# A minibinder against a hemerythrin domain-containing protein

The starting design is a 71-residue minibinder that rests two helices against a helical face of its target, a hemerythrin domain-containing protein from Alphaproteobacteria.

Target sequence: MLGIAEGILQDLHNDHSEVDSLMDRITGSGDGTEREALFEEMKTKLLAHAHAEQEVLYRPLEASRSEASRSFAHEGTNEHQILEKQLQKLSTEGDKTSEQWAAELKVLRELVEHHVKEEESTGFGCARHDFGKDELEAMAQRFQTRKAQLMTRVAA

Starting design: EEESEEEESEEELGGYTREEFIRTVKIYAALFESLERKLREAEGGEEAKEIILEMEALAASFLAFLEQALQ

Computed backbone of the complex, before any changes:
Amino acid sequence: MLGIAEGILQDLHNDHSEVDSLMDRITGSGDGTEREALFEEMKTKLLAHAHAEQEVLYRPLEASRSEASRSFAHEGTNEHQILEKQLQKLSTEGDKTSEQWAAELKVLRELVEHHVKEEESTGFGCARHDFGKDELEAMAQRFQTRKAQLMTRVAA
Amino acid sequence: EEESEEEESEEELGGYTREEFIRTVKIYAALFESLERKLREAEGGEEAKEIILEMEALAASFLAFLEQALQ
Repeated sequence: MLGIAEGILQDLHNDHSEVDSLMDRITGSGDGTEREALFEEMKTKLLAHAHAEQEVLYRPLEASRSEASRSFAHEGTNEHQILEKQLQKLSTEGDKTSEQWAAELKVLRELVEHHVKEEESTGFGCARHDFGKDELEAMAQRFQTRKAQLMTRVAA
Repeated sequence: EEESEEEESEEELGGYTREEFIRTVKIYAALFESLERKLREAEGGEEAKEIILEMEALAASFLAFLEQALQ
């Protein structure tokens, strides 16, 4: 039984898998109505994930005594801003079946994949170094609560 | 160690430090290099068109980042 990632780290991994699955479903959908619904679901989940992750994980890492942790968190904060701008662009365009929109989605996917790769390697290492198991569990509770609040706001 | 003035200057890049700005530029550069390579290897006009559209979208994303950083 390979280890369950500690606390918030398991939650982050699960969210990344869910977003990746939604990206596949959006790409595979040819129906504009279905694509719109899938995109709105992915956007809501990705924004809530990114904001909760920023508040609960990245903010403490920015205050870390470890230079590696601070550097990772600063880079991840920049990546969140870029992802959010690309999401906004995709969201405001009316024709989500066009070749242009598909190209913009590919850009979003590459940005997300870069972020996830760095977070699940370097970032998880930093978090495990900085926080004990009980702390990661407490962060998981805050992350889920905050994400739920943010999903209500974004969906509205 | 005379960096107090530089510290304030860095925050005026839309909340990005100079280091954060440079790291972000490097992310975009790596993505452009990947697309350039794919374009050279493209096996037809349709594939090349899709890659060019992605490069255009990536450029727009980069410009949006620059606008944020230069506010």

Helix 1 of the binder lies across the target's Glu75, Glu79 and Ile82 and reaches Leu111 and His114. Helix 2 covers the target from Glu99 to Val107 and meets Lys85 near its far end. The structures and binding effects described here are all computed estimates that would need confirming by experiment.

## The two helices and the loop

The first step puts isoleucine in place of Tyr28, which leans on the target's Ile82, and aspartate in place of Glu46, which has no lasting contact with the target. Owing to these replacements, the modelled complex weakens greatly. No reliable pose emerges. Losing the aromatic ring beside Ile82 is the likelier cause, although the two effects cannot be separated.

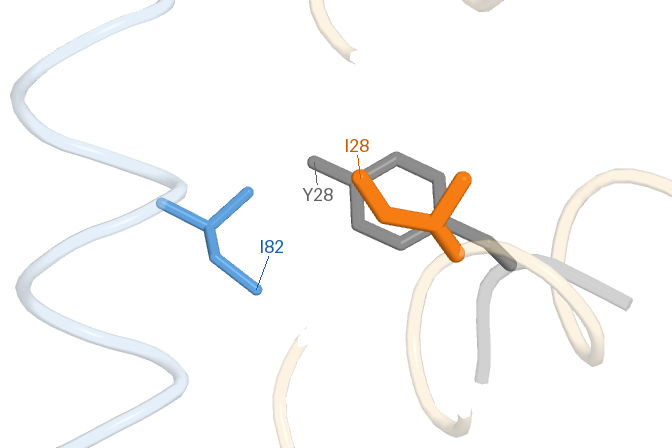
Isoleucine in place of Tyr28 near the target's Ile82, with the old side chain gray, the new one orange and target residues blue. These views use one predicted model apiece and draw its polar contacts as dashes; the description keeps to bonds found in a majority of the models.

Next comes phenylalanine in place of Tyr16, a loop residue that lies against the target's Asn78 and Gln81 and hydrogen-bonds to the latter. Predicted binding strength for this variant seems level with the running best, which is still the starting design. The phenylalanine only grazes Gln81, so the hydroxyl and its bond apparently add little. Tyrosine stays.

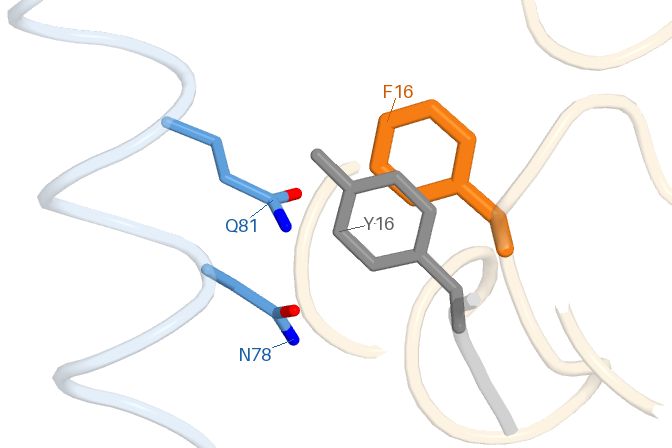
Phenylalanine in place of Tyr16, with the target's Asn78 and Gln81.

On helix 2, lysine in place of Glu54 reverses the charge of a residue that rests on the target's Lys106 and sits near the negative Glu110. If the binder is given this lysine, it is expected to bind far worse. The variant has no dependable pose. It may simply exchange repulsion from Glu110 for a more damaging repulsion from Lys106.

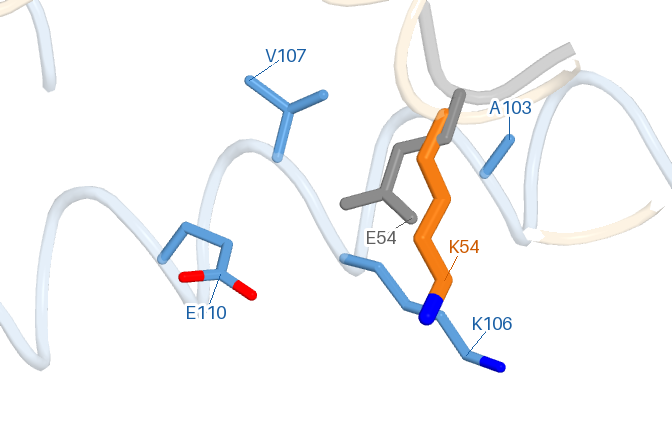
Lysine in place of Glu54, with the target's Ala103, Lys106, Val107 and Glu110.

Alanine in place of Leu35 trims a helix 1 side chain that just brushes the target's Glu110. With the alanine introduced, computed affinity holds steady. The light contact disappears, and the binder's Arg23 and Ile27 change some of their partners. The leucine appears to contribute little in this design, and the replacement is not kept.

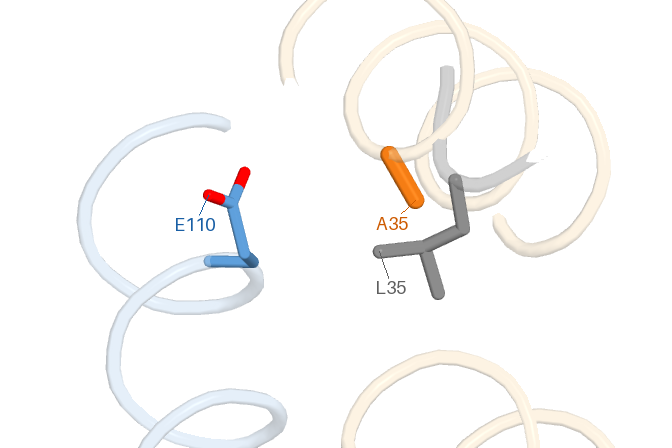
Alanine in place of Leu35, with the target's Glu110.

The next step combines aspartate in place of Tyr28 with isoleucine in place of Leu58, residues that cover the target's Ile82 and Val107 respectively. The prediction for the pair: a far worse binder. No trustworthy pose is found. A carboxylate against hydrophobic Ile82 is probably costly, but isoleucine, which branches close to the backbone, could also fit poorly at position 58.

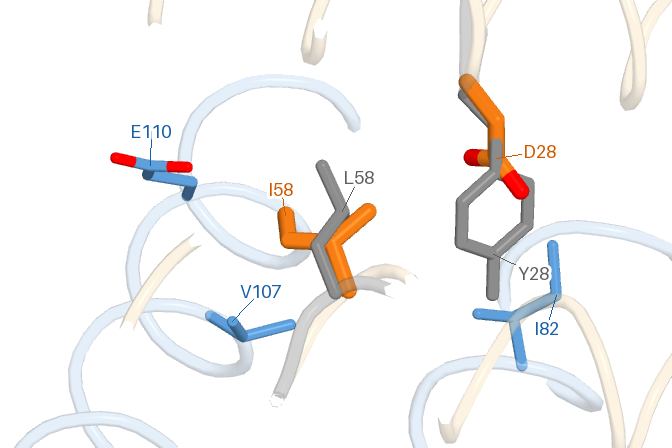
Aspartate in place of Tyr28 and isoleucine in place of Leu58, laid onto the earlier pose, with the target's Ile82, Val107 and Glu110.

Glutamine in place of Glu50 removes a charge that lies just within reach of the target's Lys106. In silico, this variant's affinity is on par with the running best. The glutamine skims the target's Glu99 and Lys106, suggesting a peripheral position that does not need its charge here. Glutamate remains.

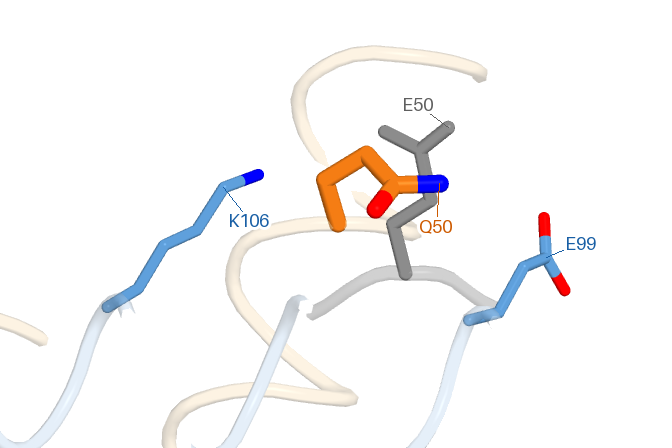
Glutamine in place of Glu50, with the target's Glu99 and Lys106.

Near the end of helix 2, aspartate goes in place of Gln68, which touches and hydrogen-bonds to the target's Lys85. After this replacement, the modelled complex stays about as stable as before. The aspartate forms a salt bridge with the same lysine. Exchanging one polar contact for another probably gains little where water competes for both, and the glutamine is retained.

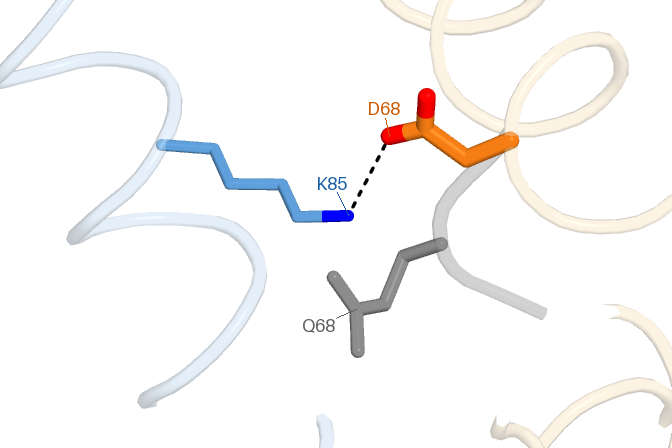
Aspartate in place of Gln68, with the target's Lys85.

Aspartate in place of Ser61 alters a small residue in light contact with the target's Gln86, Val107 and Leu111. Predicted binding strength seems far lower than for the running best. The binder cannot be placed with any certainty. Two of those neighbours are hydrophobic, so a larger, charged group would probably shed water without finding a compensating partner.

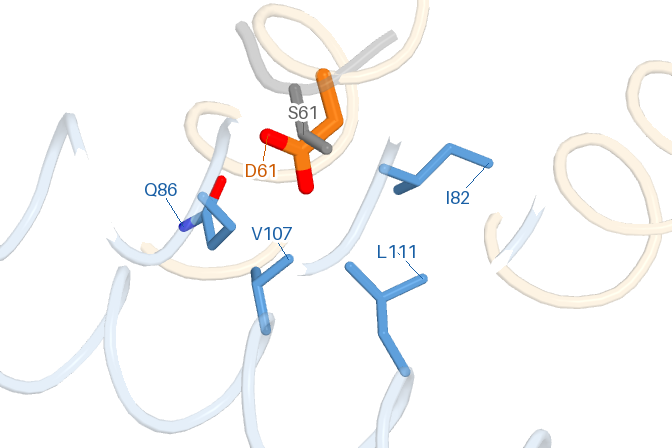
Aspartate in place of Ser61, laid onto the earlier pose, with the target's Ile82, Gln86, Val107 and Leu111.

The following step puts glutamate in place of Leu53, which lies against the target's Glu99. Given this replacement, the binder is predicted to bind worse. Its pose is uncertain, but a plausible reason is that nonpolar contact gives way to two negative charges side by side. The starting design remains the running best.

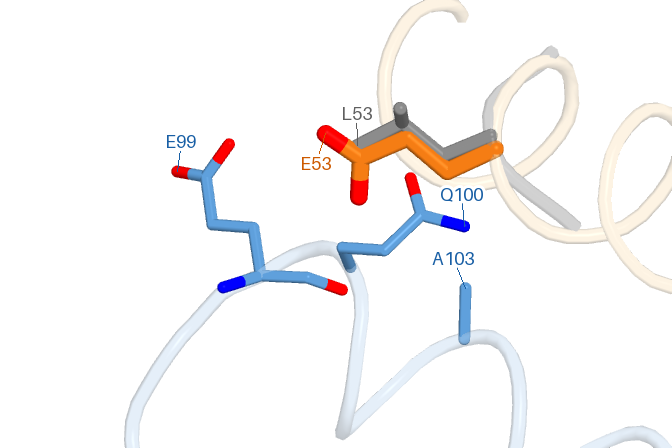
Glutamate in place of Leu53, laid onto the earlier pose, with the target's Glu99, Gln100 and Ala103.

## Around the target's Asn78 and the charged rim

Back on helix 1, serine in place of Thr24 takes a methyl group from a residue touching the target's Ile82. With serine introduced, predicted affinity rises, and this variant becomes the running best. Ser24 hydrogen-bonds to the target's Asn78, and the binder's Arg23 and Ile27 also settle against that residue. Some contacts lapse, including a salt bridge from the binder's Lys49 to the target's Glu99. The smaller side chain may let the helix seat more favorably around Asn78.

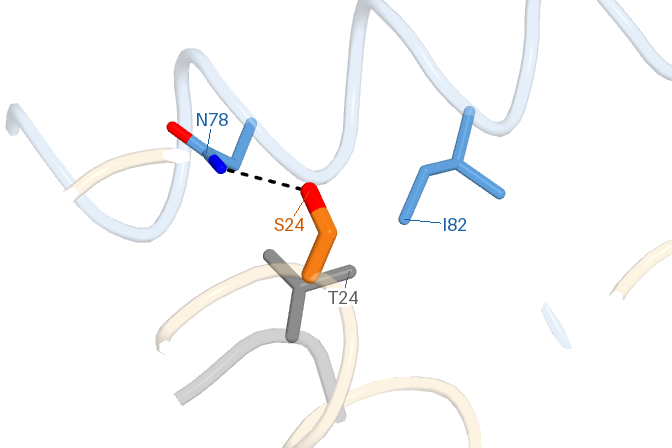
Serine in place of Thr24, with the target's Asn78 and Ile82.

Two replacements follow together, arginine in place of Lys49 and glutamate in place of Ala64. Neither old residue keeps up a contact with the target in the running best. The computed result: a better binder, and both are carried forward. Arg49 forms a salt bridge with the target's Glu99, and Glu64 forms one with its Lys89. These long side chains plausibly secure helix 2 toward both ends, though the gain cannot be assigned to either alone.

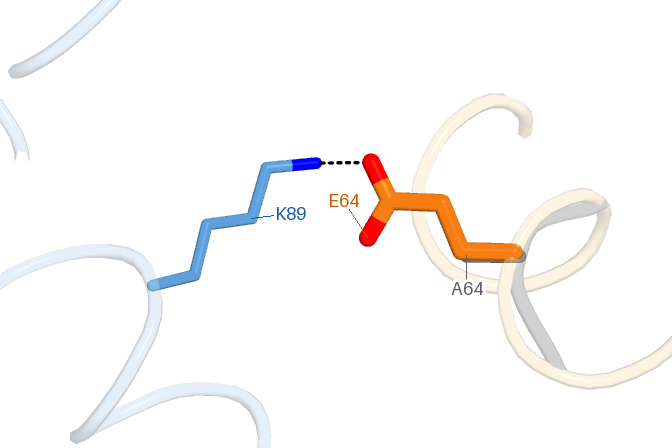
Glutamate in place of Ala64, with the target's Lys89.

Lysine in place of Leu31 changes a helix 1 residue nestled among the target's Glu110, Leu111 and His114. In silico, affinity declines steeply relative to the running best. No convincing pose remains. Although Glu110 offers an opposite charge, the site probably needs a nonpolar side chain to cover Leu111 and the histidine ring.

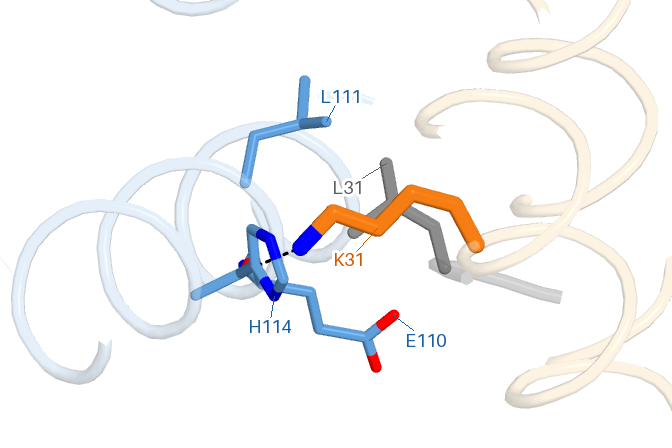
Lysine in place of Leu31, with the target's Glu110, Leu111 and His114.

Aspartate in place of Glu20 shortens a residue whose backbone hydrogen-bonds to the target's Asn78. The replacement leaves the modelled complex about as strong as before and is not adopted. Asp20 makes only slight contact with Asn78, and the binder's Ser24 loses its hydrogen bond to that residue while Arg23 gains one. The polar network seems able to substitute one bond for another.

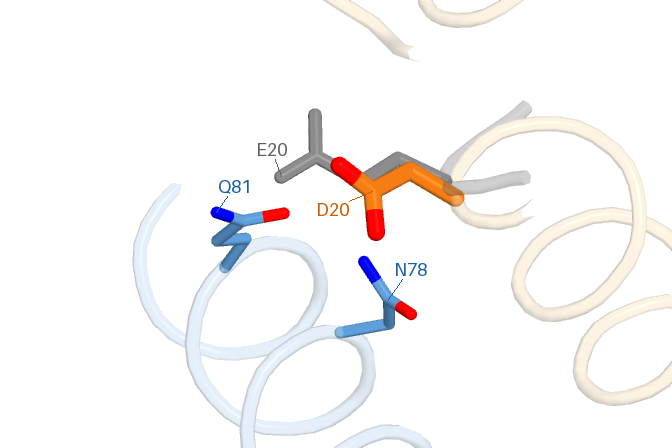
Aspartate in place of Glu20, with the target's Asn78 and Gln81.

One turn along, glutamate goes in place of Arg23, which lies against the target's His74 and Asn78. Computed binding strength for this variant seems much lower than for the running best. Glu23 still touches Asn78 but sits near the target's Glu75, while the binder's Leu31 loses contact with the target's His114 and Leu35 with Glu110. Repulsion between the two glutamates may disturb the seating of helix 1 as a whole.

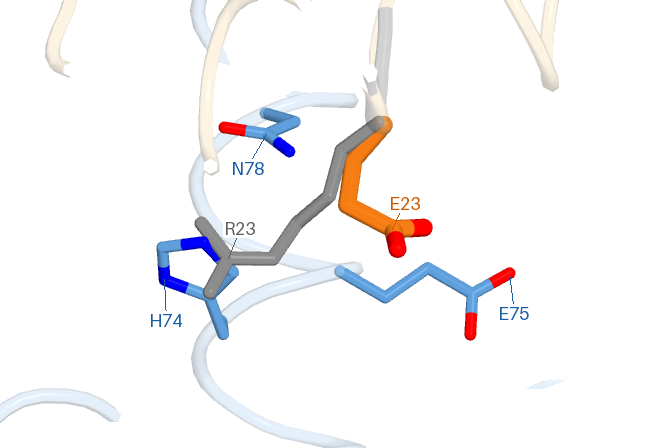
Glutamate in place of Arg23, with the target's His74, Glu75 and Asn78.

Isoleucine in place of Glu20 returns to the residue whose backbone bonds to the target's Asn78. If the binder is given this isoleucine, it is expected to bind much worse. Ile20 presses against the target's His74, Glu75 and Asn78 without that bond. The binder's Arg23 switches to a salt bridge with Glu75, both it and Ile27 leave Asn78, and the binder's Glu46 comes near the target's like-charged Glu99. Since aspartate also loses the backbone bond at no clear cost, the likelier cause is rearrangement around a branched, nonpolar group in a polar patch.

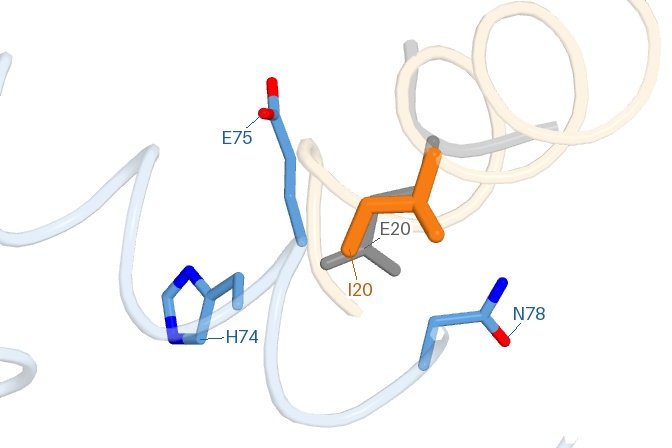
Isoleucine in place of Glu20, with the old binder laid onto the new pose beside the target's His74, Glu75 and Asn78.

## The middle of the interface, from Ile82 to Val107 on the target

Aspartate in place of Leu58 changes the helix 2 residue that sits on the target's Val107. With the aspartate introduced, predicted affinity falls sharply. The variant yields no credible pose. Position 58 changes alone this time, and the result suggests that Val107 needs a hydrophobic partner, a role that a short, charged side chain cannot fill.

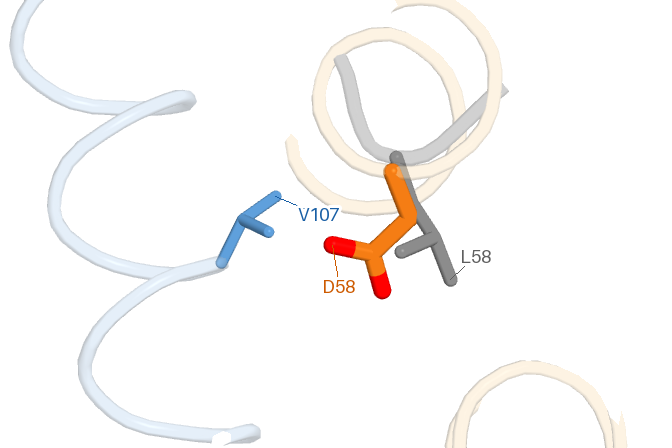
Aspartate in place of Leu58, laid onto the earlier pose, with the target's Val107.

Alanine in place of Ser24 removes the hydroxyl from a residue that hydrogen-bonds to the target's Asn78. The prediction for alanine: a much worse binder. It makes only glancing contact with the target's Asn78 and Ile82, apparently supplying neither serine's bond nor threonine's packing. The Asp20 variant also lacks the serine bond, but there Arg23 provides a substitute, and none appears here.

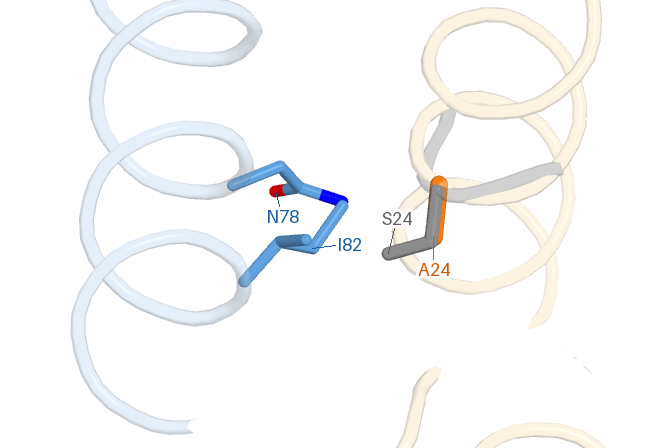
Alanine in place of Ser24, with the target's Asn78 and Ile82.

Another step pairs tyrosine in place of Lys38 with histidine in place of Ala57. The lysine forms a salt bridge with the target's Glu110, and the alanine fits against its Ala103 and Glu104. In silico, affinity drops far below that of the running best. With no reliable pose, the cause stays open. The lost salt bridge, crowding by the histidine ring, or both could be responsible.

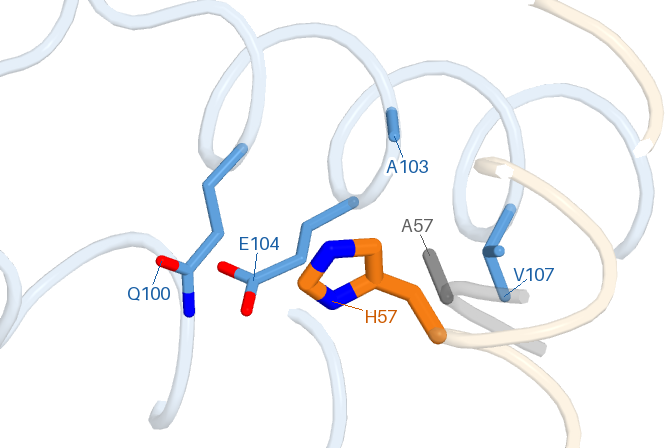
Histidine in place of Ala57, with the target's Gln100, Ala103, Glu104 and Val107.

Tryptophan in place of Glu54 revisits the residue that rests on the target's Lys106 close to Glu110. Owing to this replacement, the modelled complex strengthens, and the variant becomes the running best. Trp54 lies against the target's Ala103 and Lys106. The gain comes even though the binder's Glu50 loses a salt bridge to Lys106 and its Lys38 now sits near that positive charge. A broad, neutral ring probably adds packing while avoiding the repulsion that either glutamate or lysine meets here.

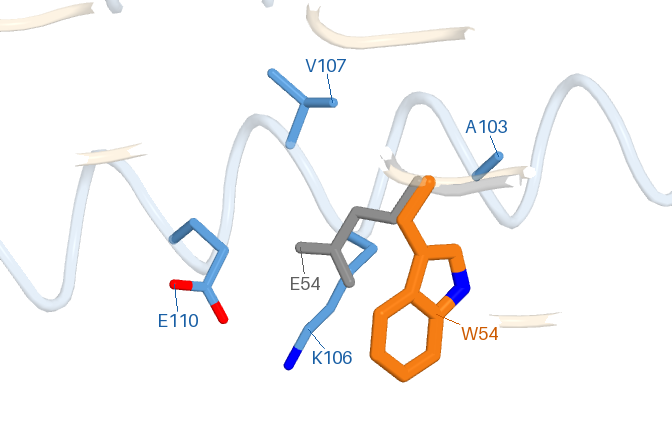
Tryptophan in place of Glu54, with the target's Ala103, Lys106, Val107 and Glu110.

## The whole interface

The best design overall carries Ser24, Arg49, Trp54 and Glu64, and it is predicted to bind far better than the starting design.

Final design: EEESEEEESEEELGGYTREEFIRSVKIYAALFESLERKLREAEGGEEAREIILWMEALAASFLEFLEQALQ

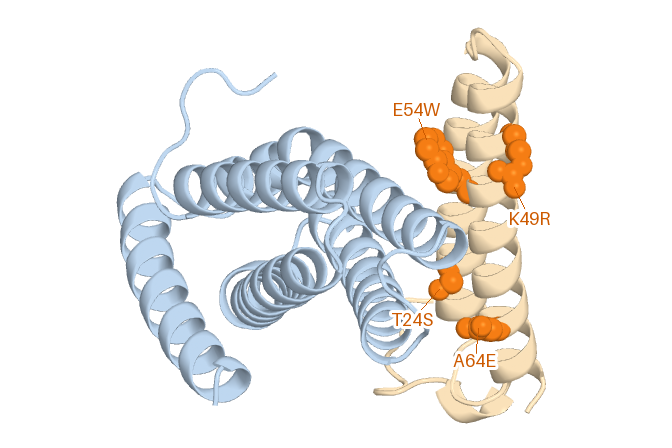
The final complex, with the target pale blue, the binder pale orange and the side chains that differ from the start as orange spheres.

The predictions favor a binder that covers the target's Ile82, Val107 and Leu111 with uncharged, largely hydrophobic side chains. Single replacements support the binder's Leu31 and Leu58, while the case for Tyr28 rests on paired ones. Nearby, position 61 suits serine, which hydrogen-bonds to the target's Gln86 in the final design, and position 57 may need to stay small. Position 54, beside target residues of opposite charge, does best with tryptophan among the residues tried.

Around this core, the predictions favor polar contacts with the target's Asn78, using serine at binder position 24, arginine at 23 and either acidic residue at 20. At the rim they favor Arg49 and Glu64, taken together, opposite the target's Glu99 and Lys89. Binder positions 16, 35, 50 and 68 tolerate the replacements tried without benefiting from them.

The changes to avoid, by these predictions, are charges facing the hydrophobic patch from binder positions 31, 58 and 61, acidic residues at 23 or 53 beside the target's glutamates, lysine at 54, isoleucine at 20 and alanine at 24.